# Reading an antibody interface with a putative Se/S carrier domain

Our target is a putative Se/S carrier protein-like domain from Bacillota: MTTCAVFRSRSQALSFASRLSASGVRVSVVPAPKEAGIGCGLCVKFSSRDYSKARTILSMYGYDSFRGFFG

We start from this antibody Fv: VH: EVQLQQSGAELVRPGALVKLSCKASGFTSTNNVAHWVKQRPEQGLELIGWIFPKLDVIIYDPKFQDKASITADTSSNTAYLQLSSLTSEDTAVYYCAREENFMIAYWGQGTTLTVSS VL: DIKMTQSPSSMSASLGESVTITCKASRDVNNELSWYQQKPWKSPKTLIYYASNLADGVPSRFSGSGSGQDYSLTISSLESDDTATYYCLQSDSVLSTFGSGTKLELK

Structure prediction before any mutation:
């Protein structure tokens, strides 16, 4: 199962993906799905079992363009 | 110091395929986002697409989706732009540009591509 | 896709004057806006990043300002070496978008 963390900002998405990858999580980055409703955003995909690592990184850094988890 | 060295000028015929390169040196971190930018004679700057080699993320402007292929070799810190099915509309200078802190900071010298029958 | 409306498209100014070039984004780009100078036959050179930060080696007579959707580049105390085309670029969305450019000529 995969989870998609959606960001409006390209730089925030890539920064988050880099930090999550550095913590040992396999990630991929794709254009945000249309059901997320933000148009020009990016989605950082990772295994749902790594959700707590993703939440920890989100809480440690200012990601004001983060729009939620999808999938 | 950061330097971007692009491959030399190309003169090619319509329908051909060309692969341009951009070698980065002097970076203190892993491969940063690289952009390819097209500038036709006396025209503005136009993004073709970008690659983030660290995570193998590649994004194209839709206008170039069927024209361009962007790749990178992380071991040599080199980005590549391949252009296919060349026409006179592809005659341009092609720039690579590399980011620092997710903003374009460094530019290559440009590669002139001339597509001539 | 974010549209960048850059104005004016061209201008002439006298040595020592001050000029302002503007870029308007079709949506908030959260200060992820940069400015570039391109002289004839040369590659672009980074002037301003993150809306207002001067790049290394750029004279302080260049300044950037703005937020949200509206950004400006101001060049004070114009010198003949400032003859160039200036571009803005937003880097907030998945695809960065250049403004159309402003050609500045000194009289």
């Amino acid at each position: 199962m995969t989870t998609c963390a959606v960001f409006r900002s390209r730089s925030q998405a890539l920064s988050f993906a880099s930090r999550l990858s550095a913590s040992g999580v396999r990630v991929s980055v794709v254009p945000a799905p249309k059901e997320a409703g933000i148009g020009c955003g990016l989605c950082v995909k990772f295994s749902s079992r790594d959700y707590s690592k993703a939440r920890t990184i989100l809480s440690m850094y200012g990601y004001d363009s983060f729009r939620g988890f999808f999938g | 110091e950061v330097q971007l060295q692009q491959s030399g000028a190309e003169l090619v015929r319509p329908g051909a395929l060309v692969k341009l390169s951009c070698k980065a040196s002097g970076f203190t971190s892993t491969n940063n986002v690289a952009h390819w930018v097209k500038q036709r004679p006396e025209q503005g700057l136009e993004l073709i697409g970008w690659i983030f080699p660290k995570l193998d993320v590649i994004i194209y402007d839709p206008k170039f989706q069927d024209k361009a292929s962007i790749t990178a070799d992380t071991s040599s810190n080199t980005a590549y732009l391949q252009l296919s099915s060349l026409t006179s509309e592809d005659t341009a200078v092609y720039y690579c540009a590399r980011e620092e802190n997710f903003m374009i900071a460094y530019w290559g010298q440009g590669t002139t591509l001339t597509v001539s029958s | 896709d974010i549209k960048m409306t850059q104005s004016p498209s061209s201008m002439s100014a006298s040595l020592g004057e001050s000029v302002t070039i503007t870029c308007k984004a079709s949506r908030d780009v959260n200060n992820e806006l940069s400015w570039y100078q391109q002289k004839p036959w040369k590659s672009p050179k980074t002037l301003i990043y993150y809306a207002s930060n001067l790049a290394d080696g750029v004279p302080s007579r260049f300044s950037g300002s703005g937020s949200g959707q509206d950004y400006s580049l101001t060049i004070s105390s114009l010198e003949s070496d400032d003859t160039a085309t200036y571009y803005c670029l937003q880097s907030d969305s998945v695809l960065s978008t250049f403004g159309s450019g402003t050609k500045l000529e000194l009289k």

Let's look at the site. A target loop carrying R8 and S9 leads into a helix that presents R10, S11 and L14. Nearby lie the strand residues V29, P31 and L42, and a loop containing C40. VH covers the helix and strands, where its W50 packs against R10, L14 and L42 and its E99 forms a salt bridge with R10. VL meets the loops.

Every structure and effect we discuss comes from computational prediction, with nothing measured. Numbering is sequential along each chain. Antibody residues carry VH or VL, and unlabelled residues in contact descriptions are the target's.

## Trial 1: VH F52→K

VH F52, in CDR-H2, rests against L14. Substituting lysine is predicted to destabilize the complex. Lysine still reaches L14, but VH L55 loses V27, and a charge probably suits this greasy patch poorly. The starting design remains the running best.

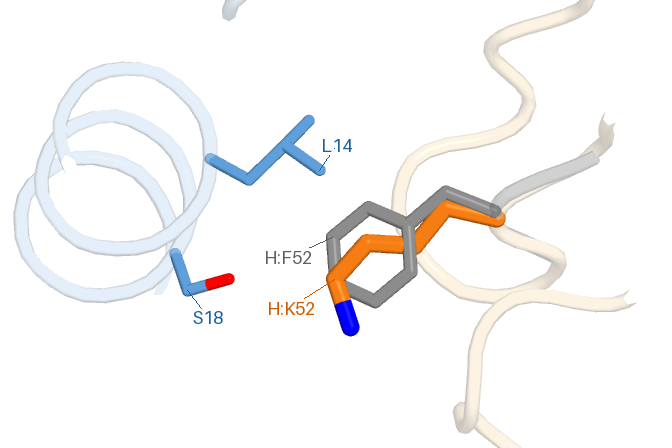
VH F52→K near L14 and S18, with the old side chain gray, the new one orange and target residues blue. Dashes in these pictures mark polar contacts in a single prediction; the text counts only contacts that most of the models share.

## Trial 2: VL R27→K

VL R27, in CDR-L1, lies against R8, positive beside positive. The way I read the prediction, lysine is a non-event for binding. It makes no lasting contact, so perhaps lost packing and eased repulsion cancel. We keep arginine.

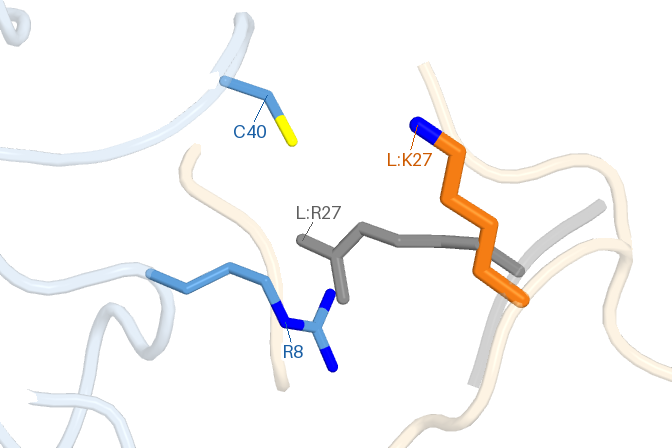
VL R27→K with R8 and C40.

## Trial 3: VH L55→D, VL D28→E and VL E32→N

VH L55 packs against A17 and V27, VL D28 shares a backbone hydrogen bond with R8, and VL E32 hydrogen-bonds to S9 and S11. Evaluated together, the substitutions badly hurt predicted binding, and we discard them. No reliable docking emerges. Aspartate on a hydrophobic patch is a suspect, but we cannot separate the three.

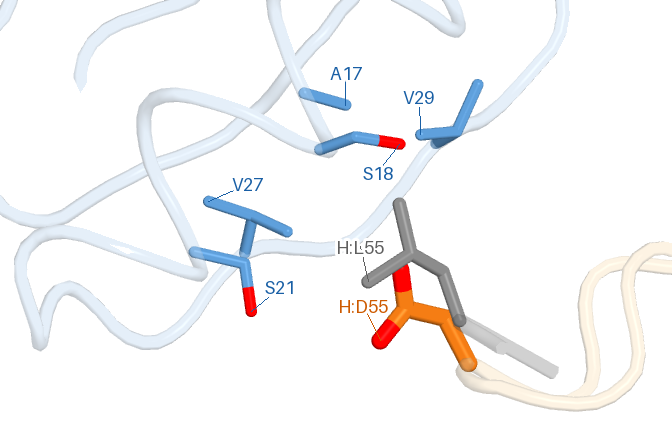
VH L55→D, laid onto the earlier pose, with A17, S18, S21, V27 and V29.

## Trial 4: VH W50→E, VH F102→A and VL R27→V

VH W50 spans R10, L14 and L42. VH F102, in CDR-H3, covers S11, L14 and S15, while VL R27 touches R8. This combination is expected to weaken binding greatly, so it goes no further. The antibody's placement becomes uncertain. Removing two aromatic rings plausibly hollows out the interface, though no substitution is tested alone.

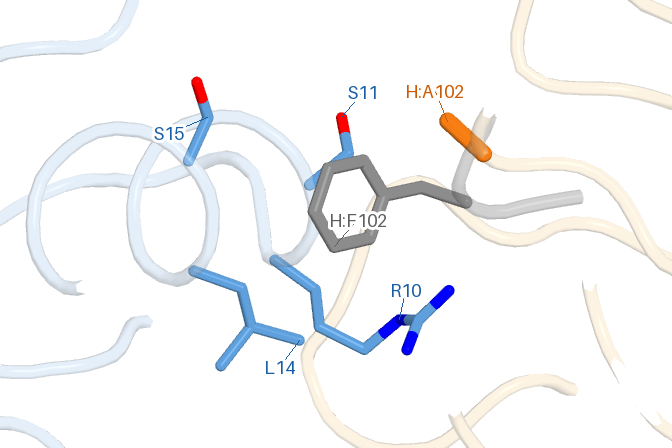
VH F102→A, laid onto the earlier pose, with R10, S11, L14 and S15.

## Trial 5: VH F52→I

We return to the ring beside L14. Isoleucine here strongly destabilizes the modelled complex and leaves no trustworthy pose. Hydrophobicity alone is evidently insufficient, and branching near the backbone may fit poorly. Phenylalanine stays.

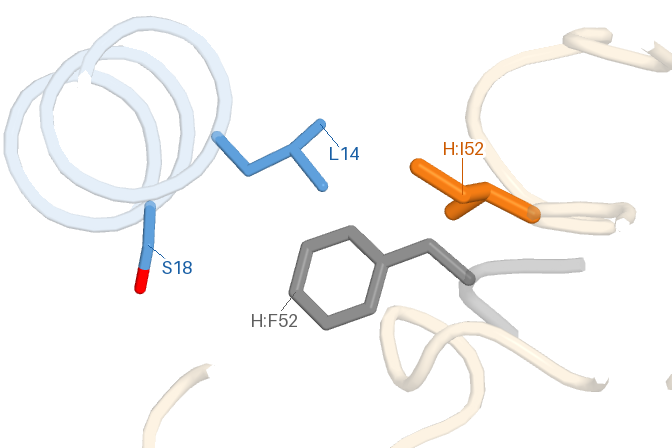
VH F52→I with L14 and S18.

## Trial 6: VL V94→Q

VL V94, in CDR-L3, packs against C40 and L42 and makes a backbone-to-backbone hydrogen bond with C40. As I see it, glutamine makes no real difference to predicted binding. All those contacts persist, which suggests that the backbone matters more than side-chain polarity. We stay with valine.

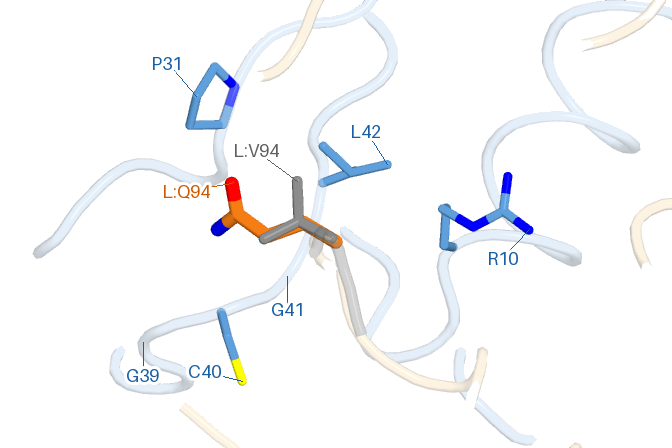
VL V94→Q with R10, P31, G39, C40, G41 and L42.

## Trial 7: VH F52→A

Now the ring against L14 shrinks to a methyl group. In the computed evaluation, this neither helps nor hurts binding, and we do not adopt it.

Alanine leaves L14, and the surroundings adjust. VH H35 hydrogen-bonds to R10, VH L55 trades V27 packing for a backbone bond with V29, and VL V94 reaches G41. VH F102 loses its bond to R10, and VL R27 its packing on R8. I infer that the interface can compensate for a gap here more easily than for an ill-suited lysine or isoleucine.

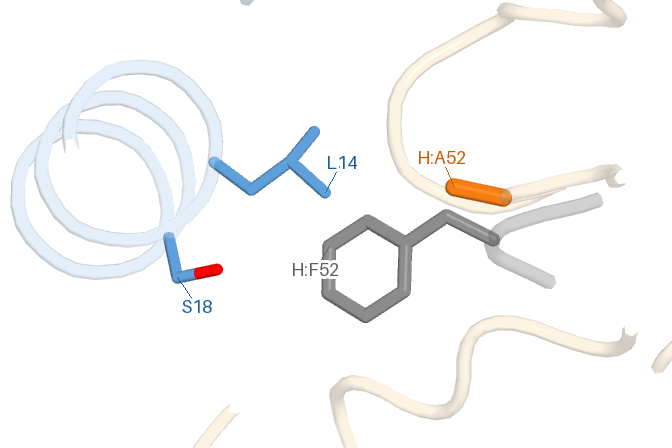
VH F52→A with L14 and S18.

## Trial 8: VH V33→I

VH V33, in CDR-H1, only grazes R10 and L14. Isoleucine is expected to improve binding. It now packs against L14, its extra carbon probably filling a small gap. This becomes the running best.

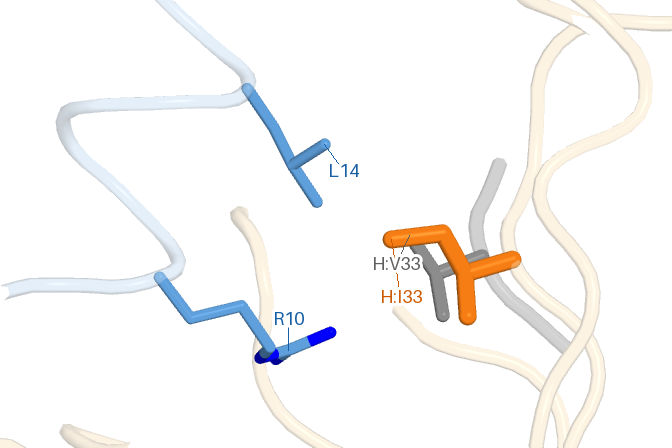
VH V33→I with R10 and L14.

## Trial 9: VH F102→M

VH F102 lies along the helix at S11, L14 and S15. Methionine is predicted to destabilize the complex severely. It keeps S11 and L14 and makes a backbone hydrogen bond with R10, but loses S15. That modest change hardly explains the drop, although a flexible chain may cover the helix less well than a flat ring. We keep the ring.

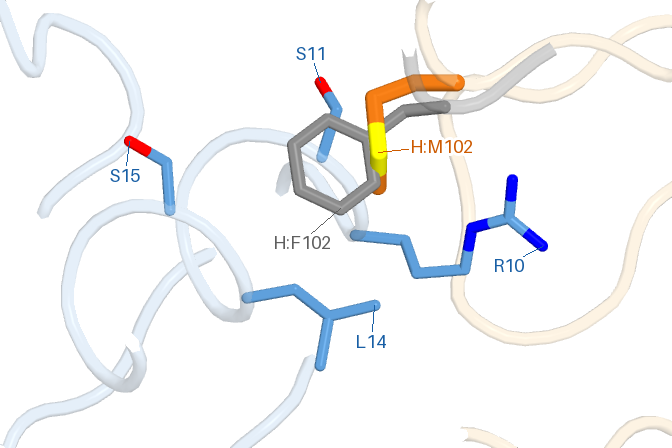
VH F102→M with R10, S11, L14 and S15.

## Trial 10: VL S93→L

VL S93, in CDR-L3, just brushes R10. I read leucine as a large loss for predicted binding. Yet it packs against C40, and VL V94 gains G41. The contacts do not explain the result, though bulk might strain this loop. Serine stays.

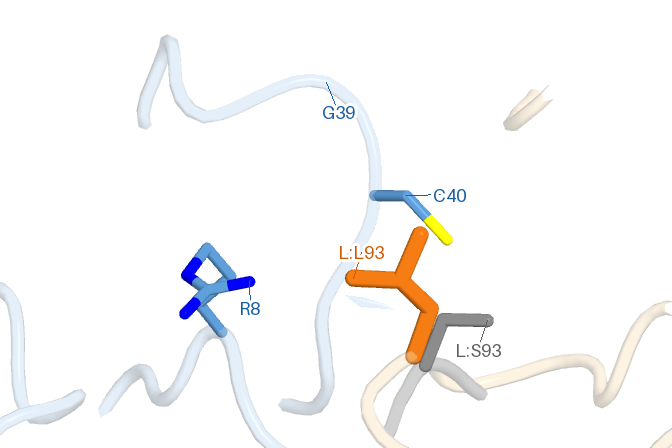
VL S93→L with R8, G39 and C40.

## Trial 11: VH I33→T

VH I33 packs against L14. When threonine is evaluated, it hurts predicted binding. It only skims R10 and L14, and VL V94 loses its packing on C40. Taken with valine, this suggests that the position rewards nonpolar reach. We retain isoleucine.

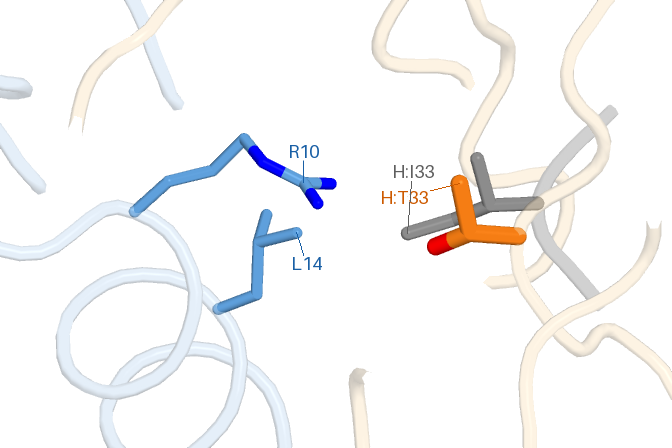
VH I33→T with R10 and L14.

## Trial 12: VL V94→A

In the running best, VL V94 sits against C40 and L42. Alanine is expected to improve binding. It keeps L42 and exchanges C40 packing for the backbone hydrogen bond seen earlier. Valine and glutamine can also make that bond, so perhaps a small side chain simply lets the loop settle more easily. This is our new running best.

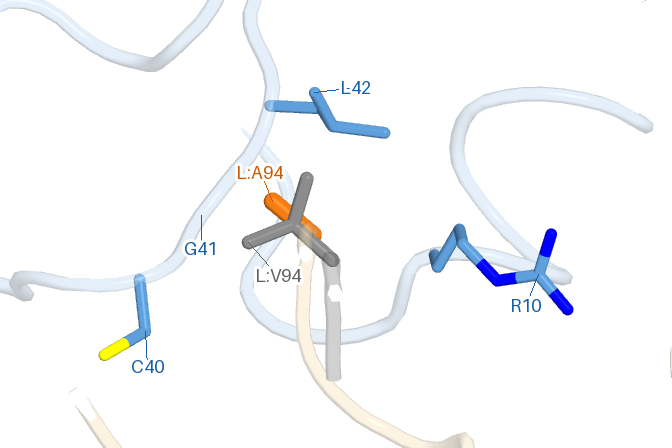
VL V94→A with R10, C40, G41 and L42.

## Trial 13: VH I33→D, VL S93→I and VL A94→V

Here VH I33 lightly touches R10 and L14, VL S93 packs against C40, and VL A94 bonds to C40 and touches L42. The three substitutions sharply destabilize the predicted complex, leaving no dependable pose. Each echoes something unfavorable from earlier: polarity at VH 33, or bulk at VL 93 or 94. We cannot apportion blame, and we keep none.

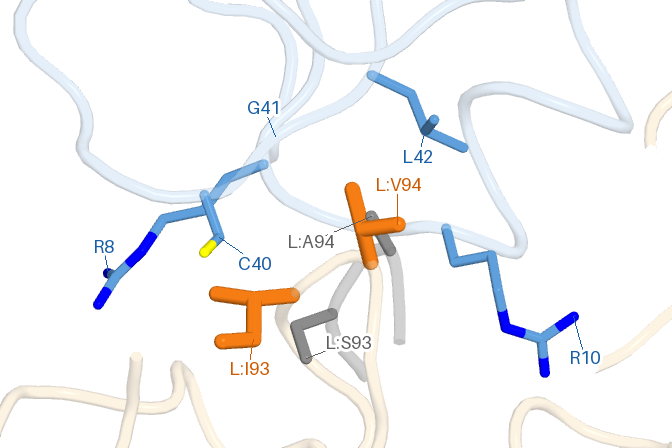
VL A94→V and VL S93→I with R8, R10, C40, G41 and L42.

## Trial 14: VH K54→I

VH K54, in CDR-H2, makes glancing contact with S18. To my eye, isoleucine is a loss for modelled binding. It finds no lasting partner. So faint a contact explains little, though an exposed position may prefer a polar residue. Lysine stays.

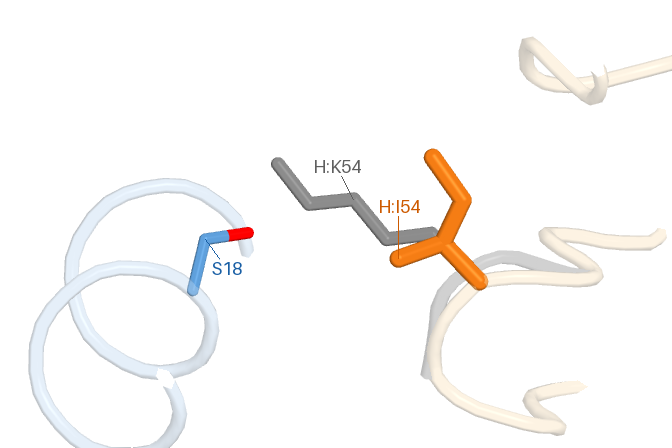
VH K54→I with S18.

## Trial 15: VH P53→T, VL D92→Y and VL L95→Y

VL D92 makes a backbone-to-backbone hydrogen bond with R10, while VH P53 and VL L95 have no persistent target contacts. Evaluated as a set, the substitutions help predicted binding.

VL Y92 keeps that bond and packs against R8 and S9, VL Y95 reaches C40, and VH T53 stays clear of the target. VL R27 swaps its R8 packing for a hydrogen bond to the I38 backbone. The tyrosines plausibly cover more of the target's loops, but no single substitution can claim the credit. All three enter the running best.

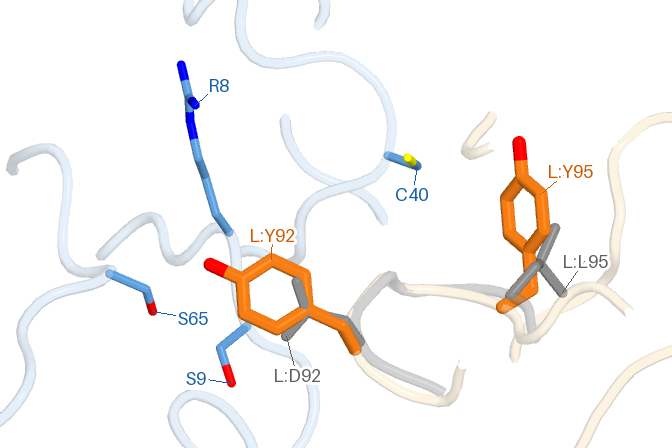
VL D92→Y and VL L95→Y with R8, S9, C40 and S65.

## Trial 16: VH D56→G

VH D56, in CDR-H2, does not engage the target. Glycine is expected to leave binding about as it is. It also makes no contact, and two indirect changes may offset each other: VH I33 packs against L14, and VH F102 loses its bond to R10. We keep aspartate.

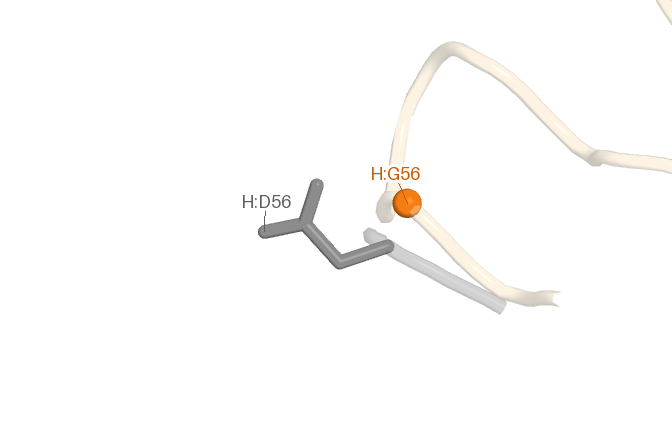
VH D56→G, with no target residue close enough to draw.

## Trial 17: VL N30→D

VL N30, in CDR-L1, has no regular partner on the target. Aspartate leaves the predicted complex essentially unchanged. Its charge finds no partner either, which probably explains the indifference. Asparagine stays.

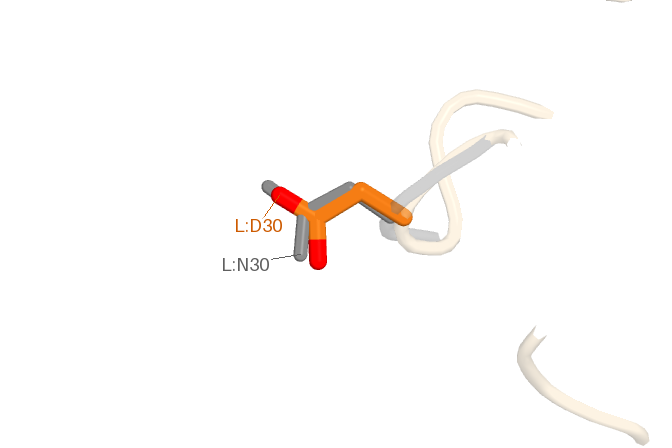
VL N30→D, with no target residue close enough to draw.

## Trial 18: VH I104→L

VH I104, in CDR-H3, sits away from the target. I see leucine as neutral for predicted binding. It stays away too, but VL S96 gains a hydrogen bond to R10 while VH F102 loses its contacts with R10, S11 and L14. The contacts do not explain why this costs so little. We keep isoleucine.

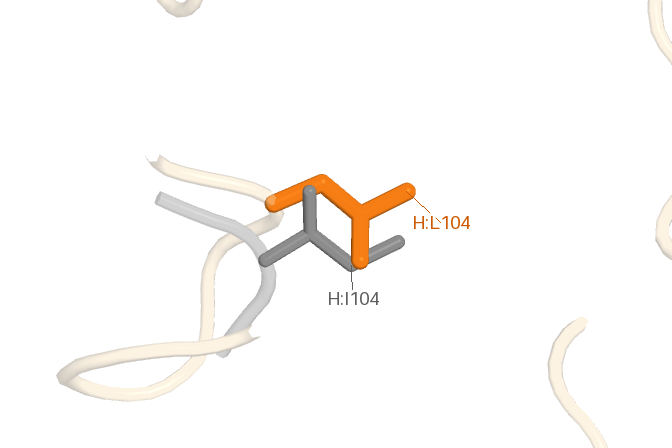
VH I104→L, with no target residue close enough to draw.

## What this target wants

The overall best comes from trial 15 and carries VH V33→I and P53→T, with VL D92→Y, V94→A and L95→Y. It is predicted to bind far better than the start, with a confidently modelled interface.

Its sequence is: VH: EVQLQQSGAELVRPGALVKLSCKASGFTSTNNIAHWVKQRPEQGLELIGWIFTKLDVIIYDPKFQDKASITADTSSNTAYLQLSSLTSEDTAVYYCAREENFMIAYWGQGTTLTVSS VL: DIKMTQSPSSMSASLGESVTITCKASRDVNNELSWYQQKPWKSPKTLIYYASNLADGVPSRFSGSGSGQDYSLTISSLESDDTATYYCLQSYSAYSTFGSGTKLELK

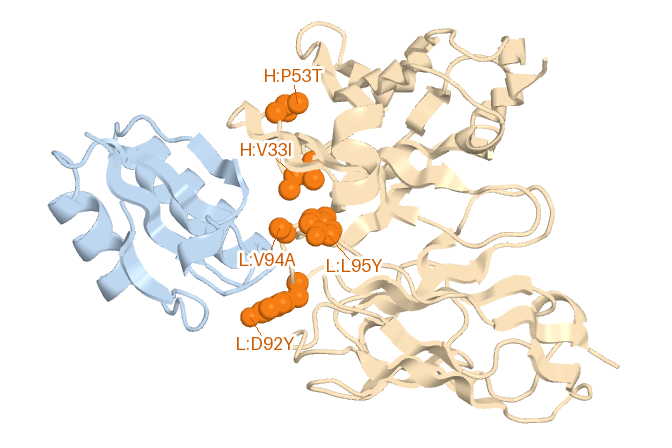
The whole final complex, with the target pale blue, the binder pale orange and side chains that differ from the start as orange spheres.

The predictions favor a hydrophobic cover around L14, with phenylalanine at VH 102, isoleucine at VH 33, and phenylalanine at VH 52, where alanine is also tolerated. VH W50 spans helix and strand, and VH L55, V57 and I59 extend the nonpolar surface. R10 is held by the VH E99 salt bridge and by backbone bonds from VL 91 and 92, while VL E32 bonds to S11. These roles come mostly from the structures, without individual tests.

Along the target's loops, the predictions favor small residues at VL 93 and 94, the latter bonding backbone to backbone with C40. Tyrosines flank them at VL 92 and 95, supported only as a set with VH T53.

The predictions argue against lysine or isoleucine at VH 52, polar residues at VH 33, isoleucine at VH 54, losing the ring at VH 102, and bulky aliphatic residues at VL 93, even where that bulk adds contacts.